Substitutions in a minibinder against a UspA domain-containing protein

The surface covered by the binder was built around a largely hydrophobic strand, with neighboring helices and loops supplying both aliphatic and charged side chains. It belonged to a UspA domain-containing protein from Planctomycetaceae.

Target sequence: MSGQPSSLTVVPIDFSDNTPAVLEQALLLASSPDDIRCIHVLSNQANMSPGTLWGDVDDEKRHKAVKKYFIDHYGEFNVSQNQLEVRIGSPGFVIADYAKEIKAHLIVISSHGRHGLPRLLLGSVTERVIREAHCDVYVLRTQK

Starting minibinder, 63 residues: MKIIIVEEDPYDKEYVAIYDFDNPYYLILNKNPENPEKSEKLLKKFYEIAKKRAEEKLKKLKQ

The predicted pose of the binder on its target:
């Protein structure tokens, strides 16, 4: 019989203090931990991503270092190393493109907001994802 | 009890917001979803999570 429609949930990982909350929320929304697809987007400034050092120009080594860091710090969330995609580029566009490529039905992402009103103040990456996404987006506002 | 607000946003999408004391949550829905059934199931999950959180907060206030 034909396969079920995709239930994949994309979780952008920025390794900030918000990462555990975003992962926890995505796991609550997902049908299974196996449906989680994490993505981390590397910048041209390698010292901005954990597990990489300035001067590491080999993309394979950067990807491996990021994946190791992910498991060392977030392995307790029942997601495996093969559930982390690592790409290079502009984060908002890359995240949206990845979600479309794998036909995800949901992106779970955090934002930084300072308003007590219904108006949503978003970081530039989150705003780009909402604008570009083909699928529904769940936004968790965390304050810190 | 949380406030559920459905608003049109400037990105030609619809969002449903839930406010609590610490963490407002937003679900951004496509107005023309590729799979309406999955969007509806997601919205139902969103409400169930919000209901559970509201009930837990109510319990804490009663103590």
């Amino acid at each position: 019989m034909s396969g079920q429609p995709s239930s994949l949930t994309v979780v952008p990982i920025d390794f900030s203090d918000n990462t555990p909350a975003v992962l926890e929320q995505a796991l609550l929304l997902a049908s299974s931990p196996d449906d989680i697809r994490c993505i981390h987007v590397l910048s041209n400034q390698a010292n901005m991503s954990p597990g990489t050092l300035w001067g590491d120009v080999d993309d394979e080594k950067r990807h491996k270092a990021v994946k190791k860091y992910f498991i060392d710090h977030y392995g307790e969330f029942n997601v495996s190393q093969n559930q982390l995609e690592v790409r290079i580029g502009s984060p908002g566009f890359v995240i949206a493109d990845y979600a479309k490529e794998i036909k995800a039905h949901l992106i779970v992402i955090s934002s930084h907001g300072r308003h007590g009103l219904p108006r949503l103040l978003l970081g530039s990456v989150t705003e780009r994802v909402i604008r570009e996404a083909h699928c529904d987006v769940y936004v968790l506002r965390t304050q810190k | 009890m949380k406030i559920i607000i459905v608003e049109e946003d400037p990105y030609d999408k619809e969002y449903v917001a839930i406010y609590d004391f610490d963490n407002p949550y937003y679900l951004i829905l496509n107005k023309n979803p590729e799979n309406p059934e999955k969007s509806e199931k997601l919205l139902k999950k969103f409400y169930e999570i919000a209901k559970k959180r509201a009930e837990e907060k109510l319990k804490k206030l009663k103590q």

Nothing was measured at the bench; all structures and effects on binding were computed. Each mutant was made from the template, meaning the best design up to that point. The first template was the starting design, which could not be placed reliably on the target, so its contacts were unknown. All substitutions were in the binder.

Mutant 1, Tyr19Phe + Leu27Tyr + Glu34Gln, altered the second strand, the third strand and a loop. It was predicted to bind worse. It removed a hydroxyl, added an aromatic ring and neutralized a charge, but without a reliable pose the loss could not be traced to any contact.

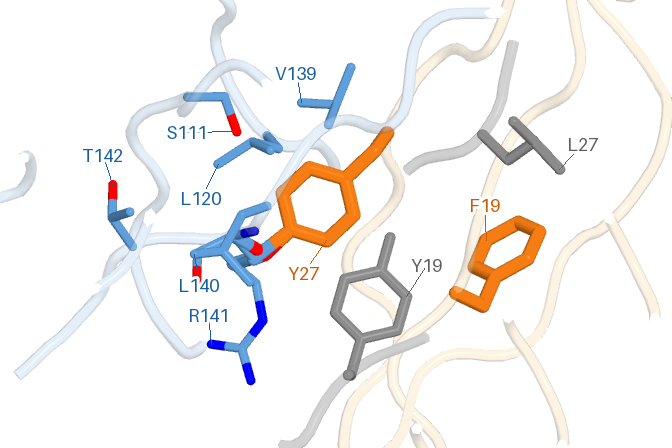
Leu27Tyr and Tyr19Phe near target Leu120, Val139 and Leu140, with the template laid onto the mutant's pose, old side chains in gray, new ones in orange and target residues in blue. Each close-up shows one of several predicted models, with close polar atoms joined by dashes; a bond that most other predictions lack is treated as absent in the text.

Mutant 2, Tyr15Leu + Tyr26Ile + Lys45His + Phe46Tyr, made two strand tyrosines aliphatic and changed adjacent helix residues. Predicted binding was weaker, and the pose remained too uncertain to show why.

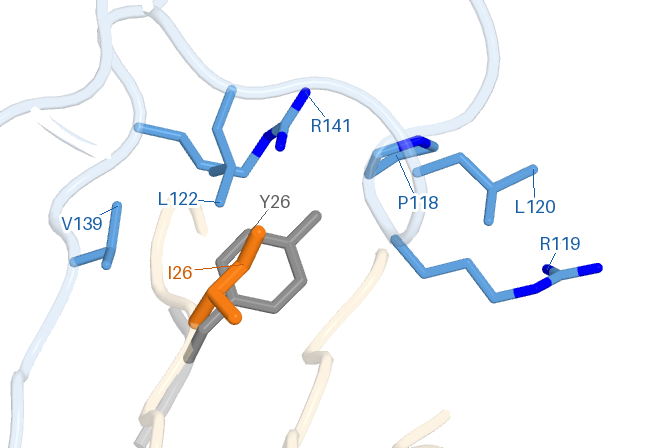
Tyr26Ile with target Pro118, Leu120 and Val139.

Mutant 3 combined a polar loop replacement with two conservative strand changes, Tyr11Gln + Tyr15Phe + Ile28Leu. The set was computed to be unfavorable, with no trustworthy contacts to explain it.

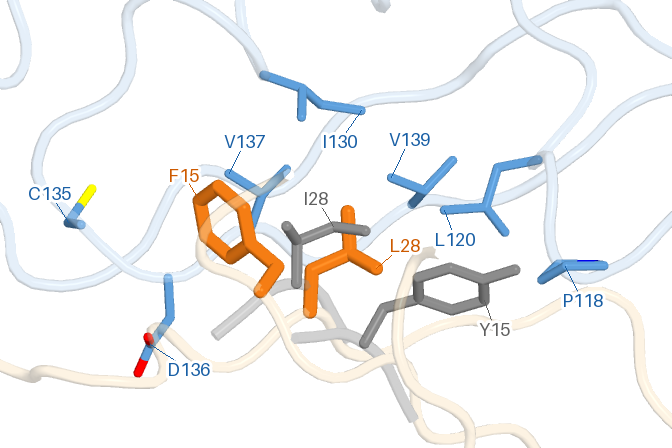
Ile28Leu and Tyr15Phe with target Ile130, Val137 and Val139.

In mutant 4, Asp22Gln + Asn30Tyr + Ile49Val removed a loop charge, put a large ring in place of a small strand amide and shortened a helix side chain. The result was a predicted loss, and the binder's position stayed unresolved.

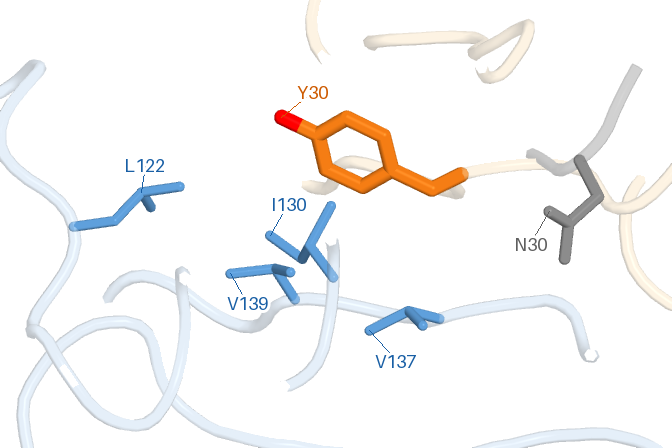
Asn30Tyr near target Leu122, Ile130 and Val137, with the template superimposed on the mutant's pose.

Mutant 5, Leu27Ala + Ile28Leu + Phe46Tyr, trimmed one third-strand side chain, moved the branch point of the next and added a hydroxyl on the helix. It was predicted to bind worse. Reduced hydrophobic surface may have contributed, although no dependable pose supported that inference.

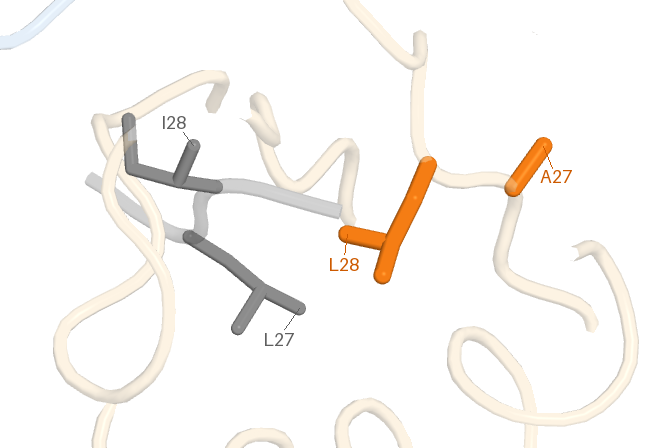
Ile28Leu and Leu27Ala, with the template laid onto the mutant's pose and no target residue near enough to draw.

Mutant 6, Tyr11Arg + Ile28Leu, paired a positive loop charge with the same leucine. Predicted binding fell, and with the interface undefined, the two effects could not be separated.

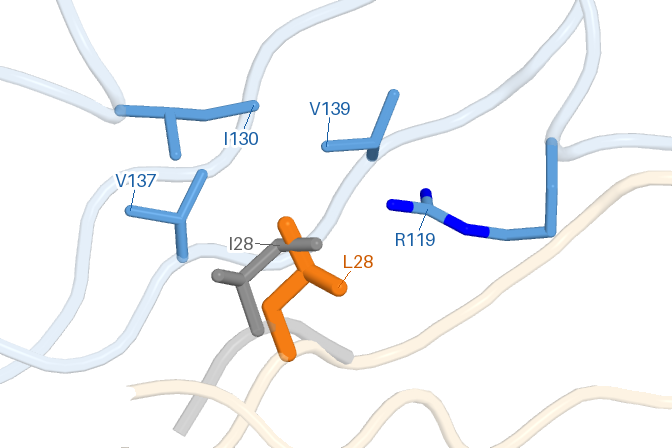
Ile28Leu with target Arg119, Ile130, Val137 and Val139.

Mutant 7, Tyr26Phe + Glu34Ala + Lys38Met, removed a strand hydroxyl and two opposite charges. Predicted binding was about the same, the placement remained doubtful, and the template was kept. The substitutions may each have mattered little, or they may have offset one another.

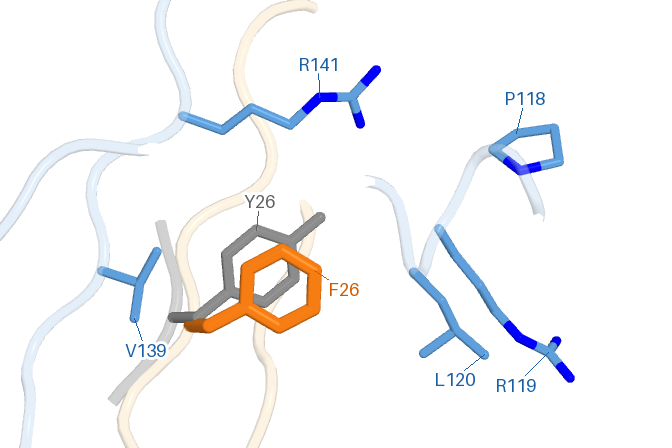
Tyr26Phe with target Pro118, Leu120 and Val139.

In mutant 8, Tyr25Phe + Leu42Lys took the hydroxyl from another strand tyrosine and replaced a helix leucine with a charged residue. The pair was computed to be unfavorable. Lysine is costly to bury, which offered a possible reason, but its surroundings could not be established.

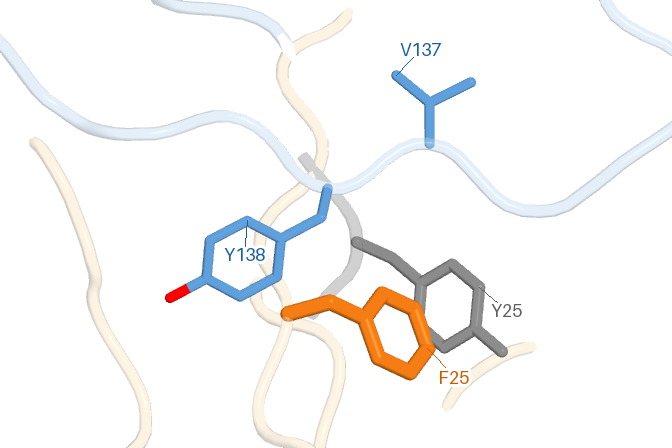
Tyr25Phe near target Val137 and Tyr138, with the template superimposed on the mutant's pose.

Mutant 9, Tyr15Ala + Leu27Lys + Ile28Val, shrank two strand side chains and gave a third a charge. A predicted loss followed. No clear pose emerged, but stripping nonpolar bulk from the strands could have harmed either the fold or the interface.

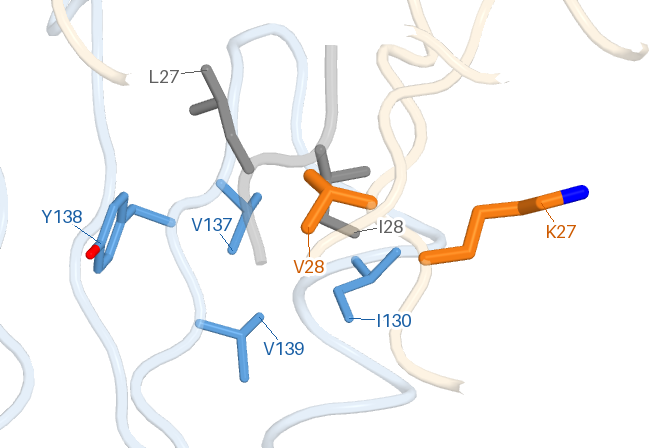
Ile28Val and Leu27Lys with target Ile130, Val137, Tyr138 and Val139.

Mutant 10, Ile4Val + Ile28Met + Glu34Phe + Arg53Ser, spread its changes over two strands, a loop and the helix. Its predicted binding was weaker, for reasons the uncertain complex left open.

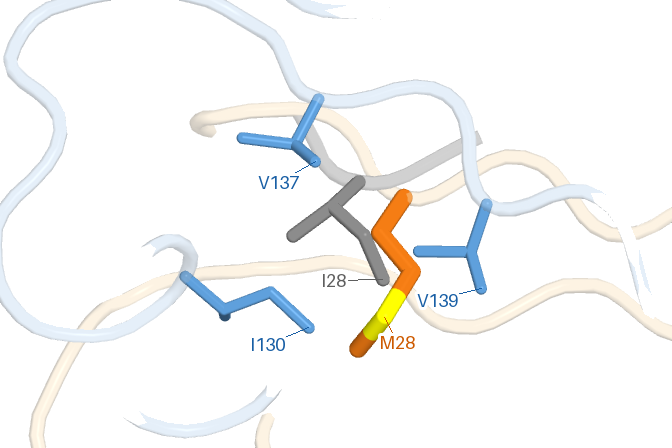
Ile28Met with target Ile130, Val137 and Val139.

Mutant 11, Lys13Glu + Tyr25Leu + Tyr26Phe, reversed a loop charge and made two adjacent strand residues less polar. It was predicted to bind worse and gave no interpretable contacts. Tyr26Phe had been part of a neutral set earlier, which cast tentative suspicion on its two companions.

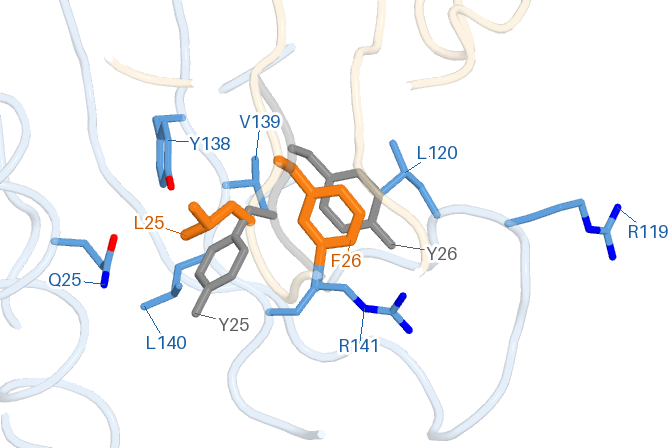
Tyr26Phe and Tyr25Leu with target Leu120, Tyr138, Val139 and Leu140.

In mutant 12, Tyr11Glu + Asp22Glu + Leu27Lys + Leu42Lys introduced three charges and lengthened an acidic loop residue. This was computed to be unfavorable. The pose was unreliable, though both lysines had already appeared in sets with predicted losses.

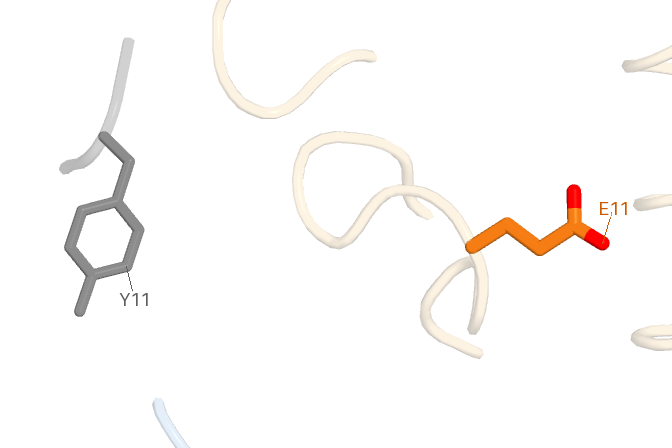
Tyr11Glu, with the template laid onto the mutant's pose and no target residue within drawing range.

Mutant 13, Leu29Trp + Phe46Tyr + Arg53Ser, placed a bulky ring on the third strand and altered the helix twice. Predicted binding weakened, with no clear structural cause. Every set containing Phe46Tyr had fared this way, but none had isolated it.

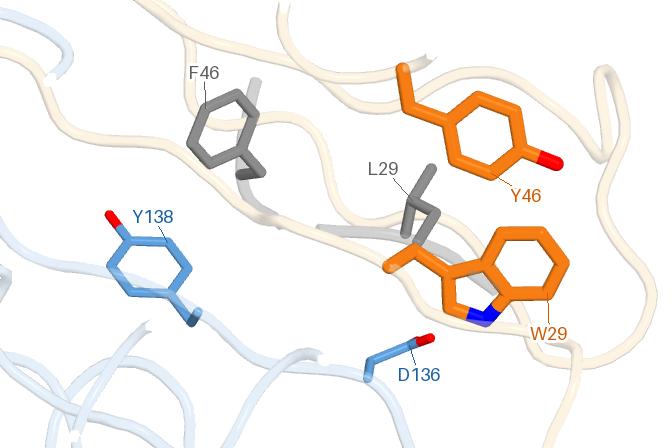
Leu29Trp and Phe46Tyr with target Asp136 and Tyr138.

Mutant 14, Tyr11Leu + Leu29Tyr, effectively exchanged a loop tyrosine and a strand leucine. It was predicted to bind worse and could not be positioned with confidence, so the starting design remained the template.

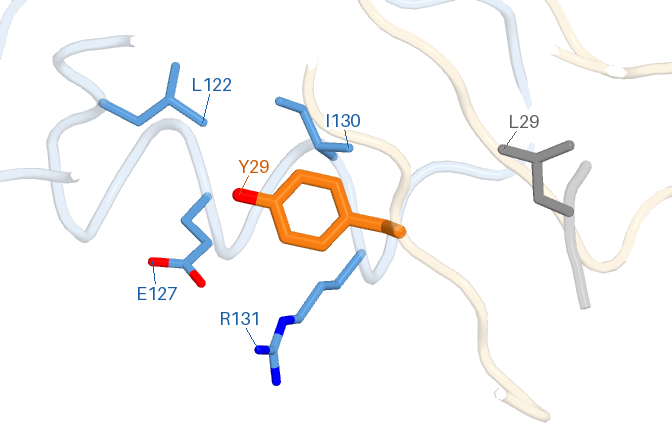
Leu29Tyr near target Leu122, Glu127, Ile130 and Arg131, with the template superimposed on the mutant's pose.

Mutant 15, Glu14Lys + Tyr25Asn + Pro33Val + Lys38Arg, changed two loop residues, a strand tyrosine and a helix lysine. It was predicted to bind better and became the template, now with a well-defined pose. Binder Asn25 packed against target Tyr138 and Leu140 and hydrogen-bonded to Tyr138 and the Arg141 backbone. Binder Val33 rested on target Cys135, while binder Arg38 lay against target Ser7 and His105, hydrogen-bonding to the histidine. Binder Lys14 made no consistent contact.

A compact amide can donate and accept hydrogen bonds, unlike the phenylalanine and leucine side chains tried at position 25, so asparagine plausibly suited this spot. The predicted gain nevertheless belonged to all four substitutions together.

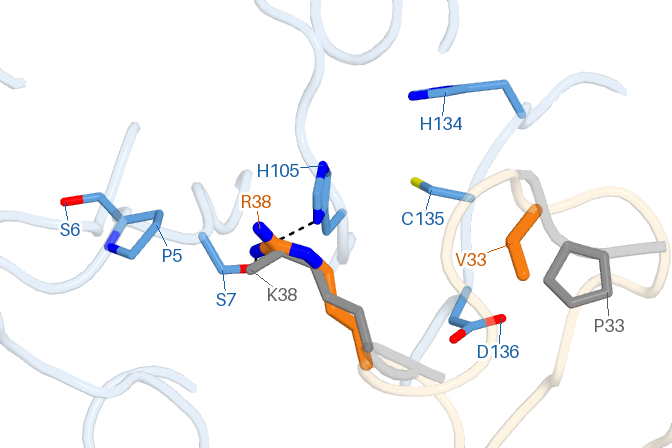
Lys38Arg and Pro33Val with target Ser7, His105 and Cys135.

Mutant 16 was Glu7Pro + Pro24Gly. In the template, loop residue Glu7 had grazed target Pro118 and Arg119, while third-strand Pro24 had packed against target Arg141 and shared a backbone hydrogen bond with it. Predicted binding was stronger, and both substitutions were carried forward.

Binder Pro7 had no persistent partner, and Gly24 only brushed target Val139 and Arg141. Binder Tyr26 also lost its packing against target Leu122 and Arg141. The contacts therefore did not explain the result. Proline restricts a backbone and glycine frees it, so the pair may have favored a more suitable binder conformation.

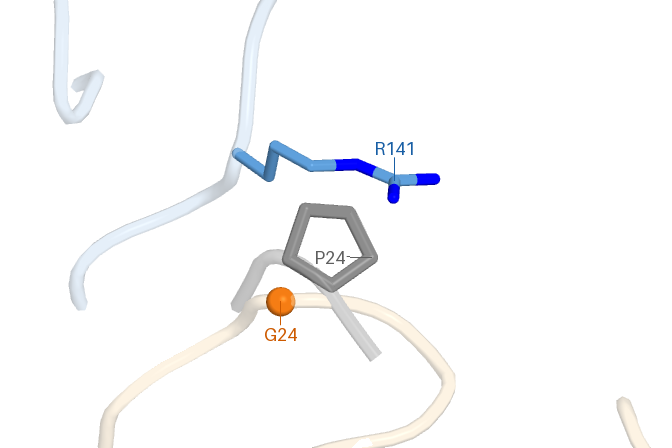
Pro24Gly with target Arg141.

Mutant 17 was Tyr11Phe + Lys13Gly + Ile28Leu. In the binder's loop, Tyr11 had leaned on target Arg131 and Lys13 had lacked a regular contact. Binder Ile28 had touched target Ile130 and Val137, pairing with the Val137 backbone. The set was computed to be favorable and became the template.

Binder Phe11 now reached target Leu122 and Ile130 as well as Arg131, and binder Leu28 kept the old contacts while adding target Val139. Binder Lys14 and Tyr15 gained hydrogen bonds to the target Ile130 backbone, and the tyrosine also met target Val137. In exchange, binder Tyr26 lost its packing with target Val139, and binder Lys45 its bond to the target Leu29 backbone. Shedding a hydroxyl may have let the ring at position 11 settle among nonpolar side chains. Ile28Leu had appeared in three predicted losses, a reminder that a set's outcome says little about any one member.

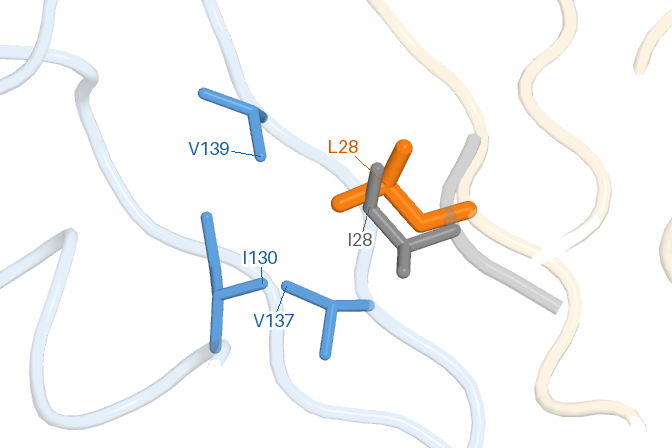
Ile28Leu with target Ile130, Val137 and Val139.

Mutant 18 was Asp12Glu + Asn23Phe + Leu29Ile. The old residues, two in loops and one in the third strand, had only skimmed target Arg131, Arg141 and Asp136, respectively. The outcome was a predicted gain, and the set was kept.

Binder Glu12 made no lasting contact, while Phe23 and Ile29 remained as marginal as their predecessors. The new hydrogen bonds came from the binder's helix, where Lys45 reached the backbone of target Leu29 and Ala30, and Arg53 reached target Gln25. This suggested an indirect effect on how the helix sat, which no single substitution could be credited with.

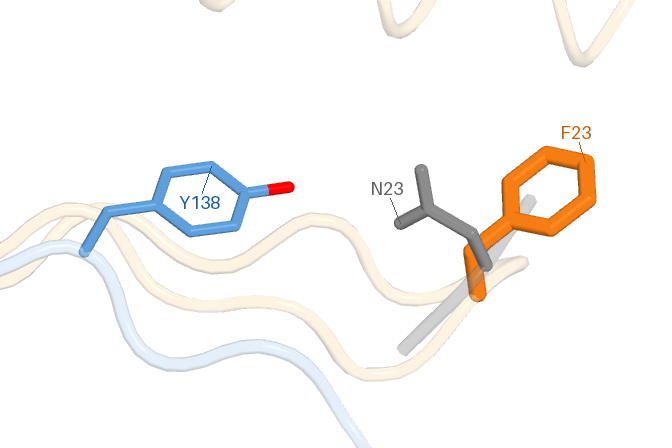
Asn23Phe with target Tyr138.

Mutant 18 was the best design overall. It carried all the substitutions of mutants 15 through 18, had a confidently modelled interface and was predicted to bind far better than the starting design.

Final sequence: MKIIIVPEDPFEGKYVAIYDFDFGNYLLINKNVENPERSEKLLKKFYEIAKKRAEEKLKKLKQ

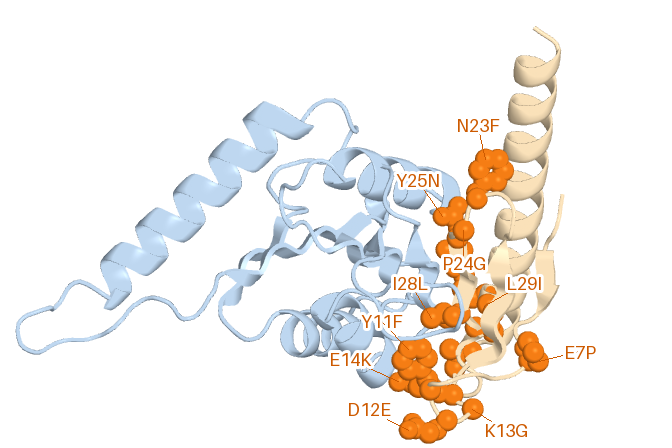
The final complex, with the target in pale blue, the binder in pale orange and side chains that differ from the start as orange spheres.

For this target, the predictions favored a binder strand paired with the target's own, through backbone hydrogen bonds from binder Tyr26 to target Val139 and from binder Leu28 to target Val137. Aromatic and aliphatic side chains surrounded that pairing. Binder Phe11, Tyr15 and Leu28 gathered on target Ile130, and binder Tyr26 covered target Leu120 and, in the final model, Val139. Binder Leu27 and Phe46 met target Tyr138, while binder Leu42 and Ile49 between them covered target Leu28, Leu29 and Leu106. At the margin, binder Val33 and Arg38 lay against target Cys135 and His105.

The favored design also had small amides near both ends of the paired strand, with binder Asn25 bonding to target Tyr138 and Arg141, and binder Asn30 to the target backbone from Ala133 to Cys135. The long polar side chains of binder Lys14, Lys45 and Arg53 reached the target's backbone or its Gln25, and binder Ser39 bonded to target Asp136.

The predictions disfavored sets that put lysine at binder position 27 or 42, added a hydroxyl to Phe46, or replaced Tyr15, Asn30 or Arg53. Those cautions came from combined substitutions on a template of uncertain pose, so they remained tentative, but they agreed with a modelled interface that was nonpolar beside the paired strands and hydrogen-bonded around its rim.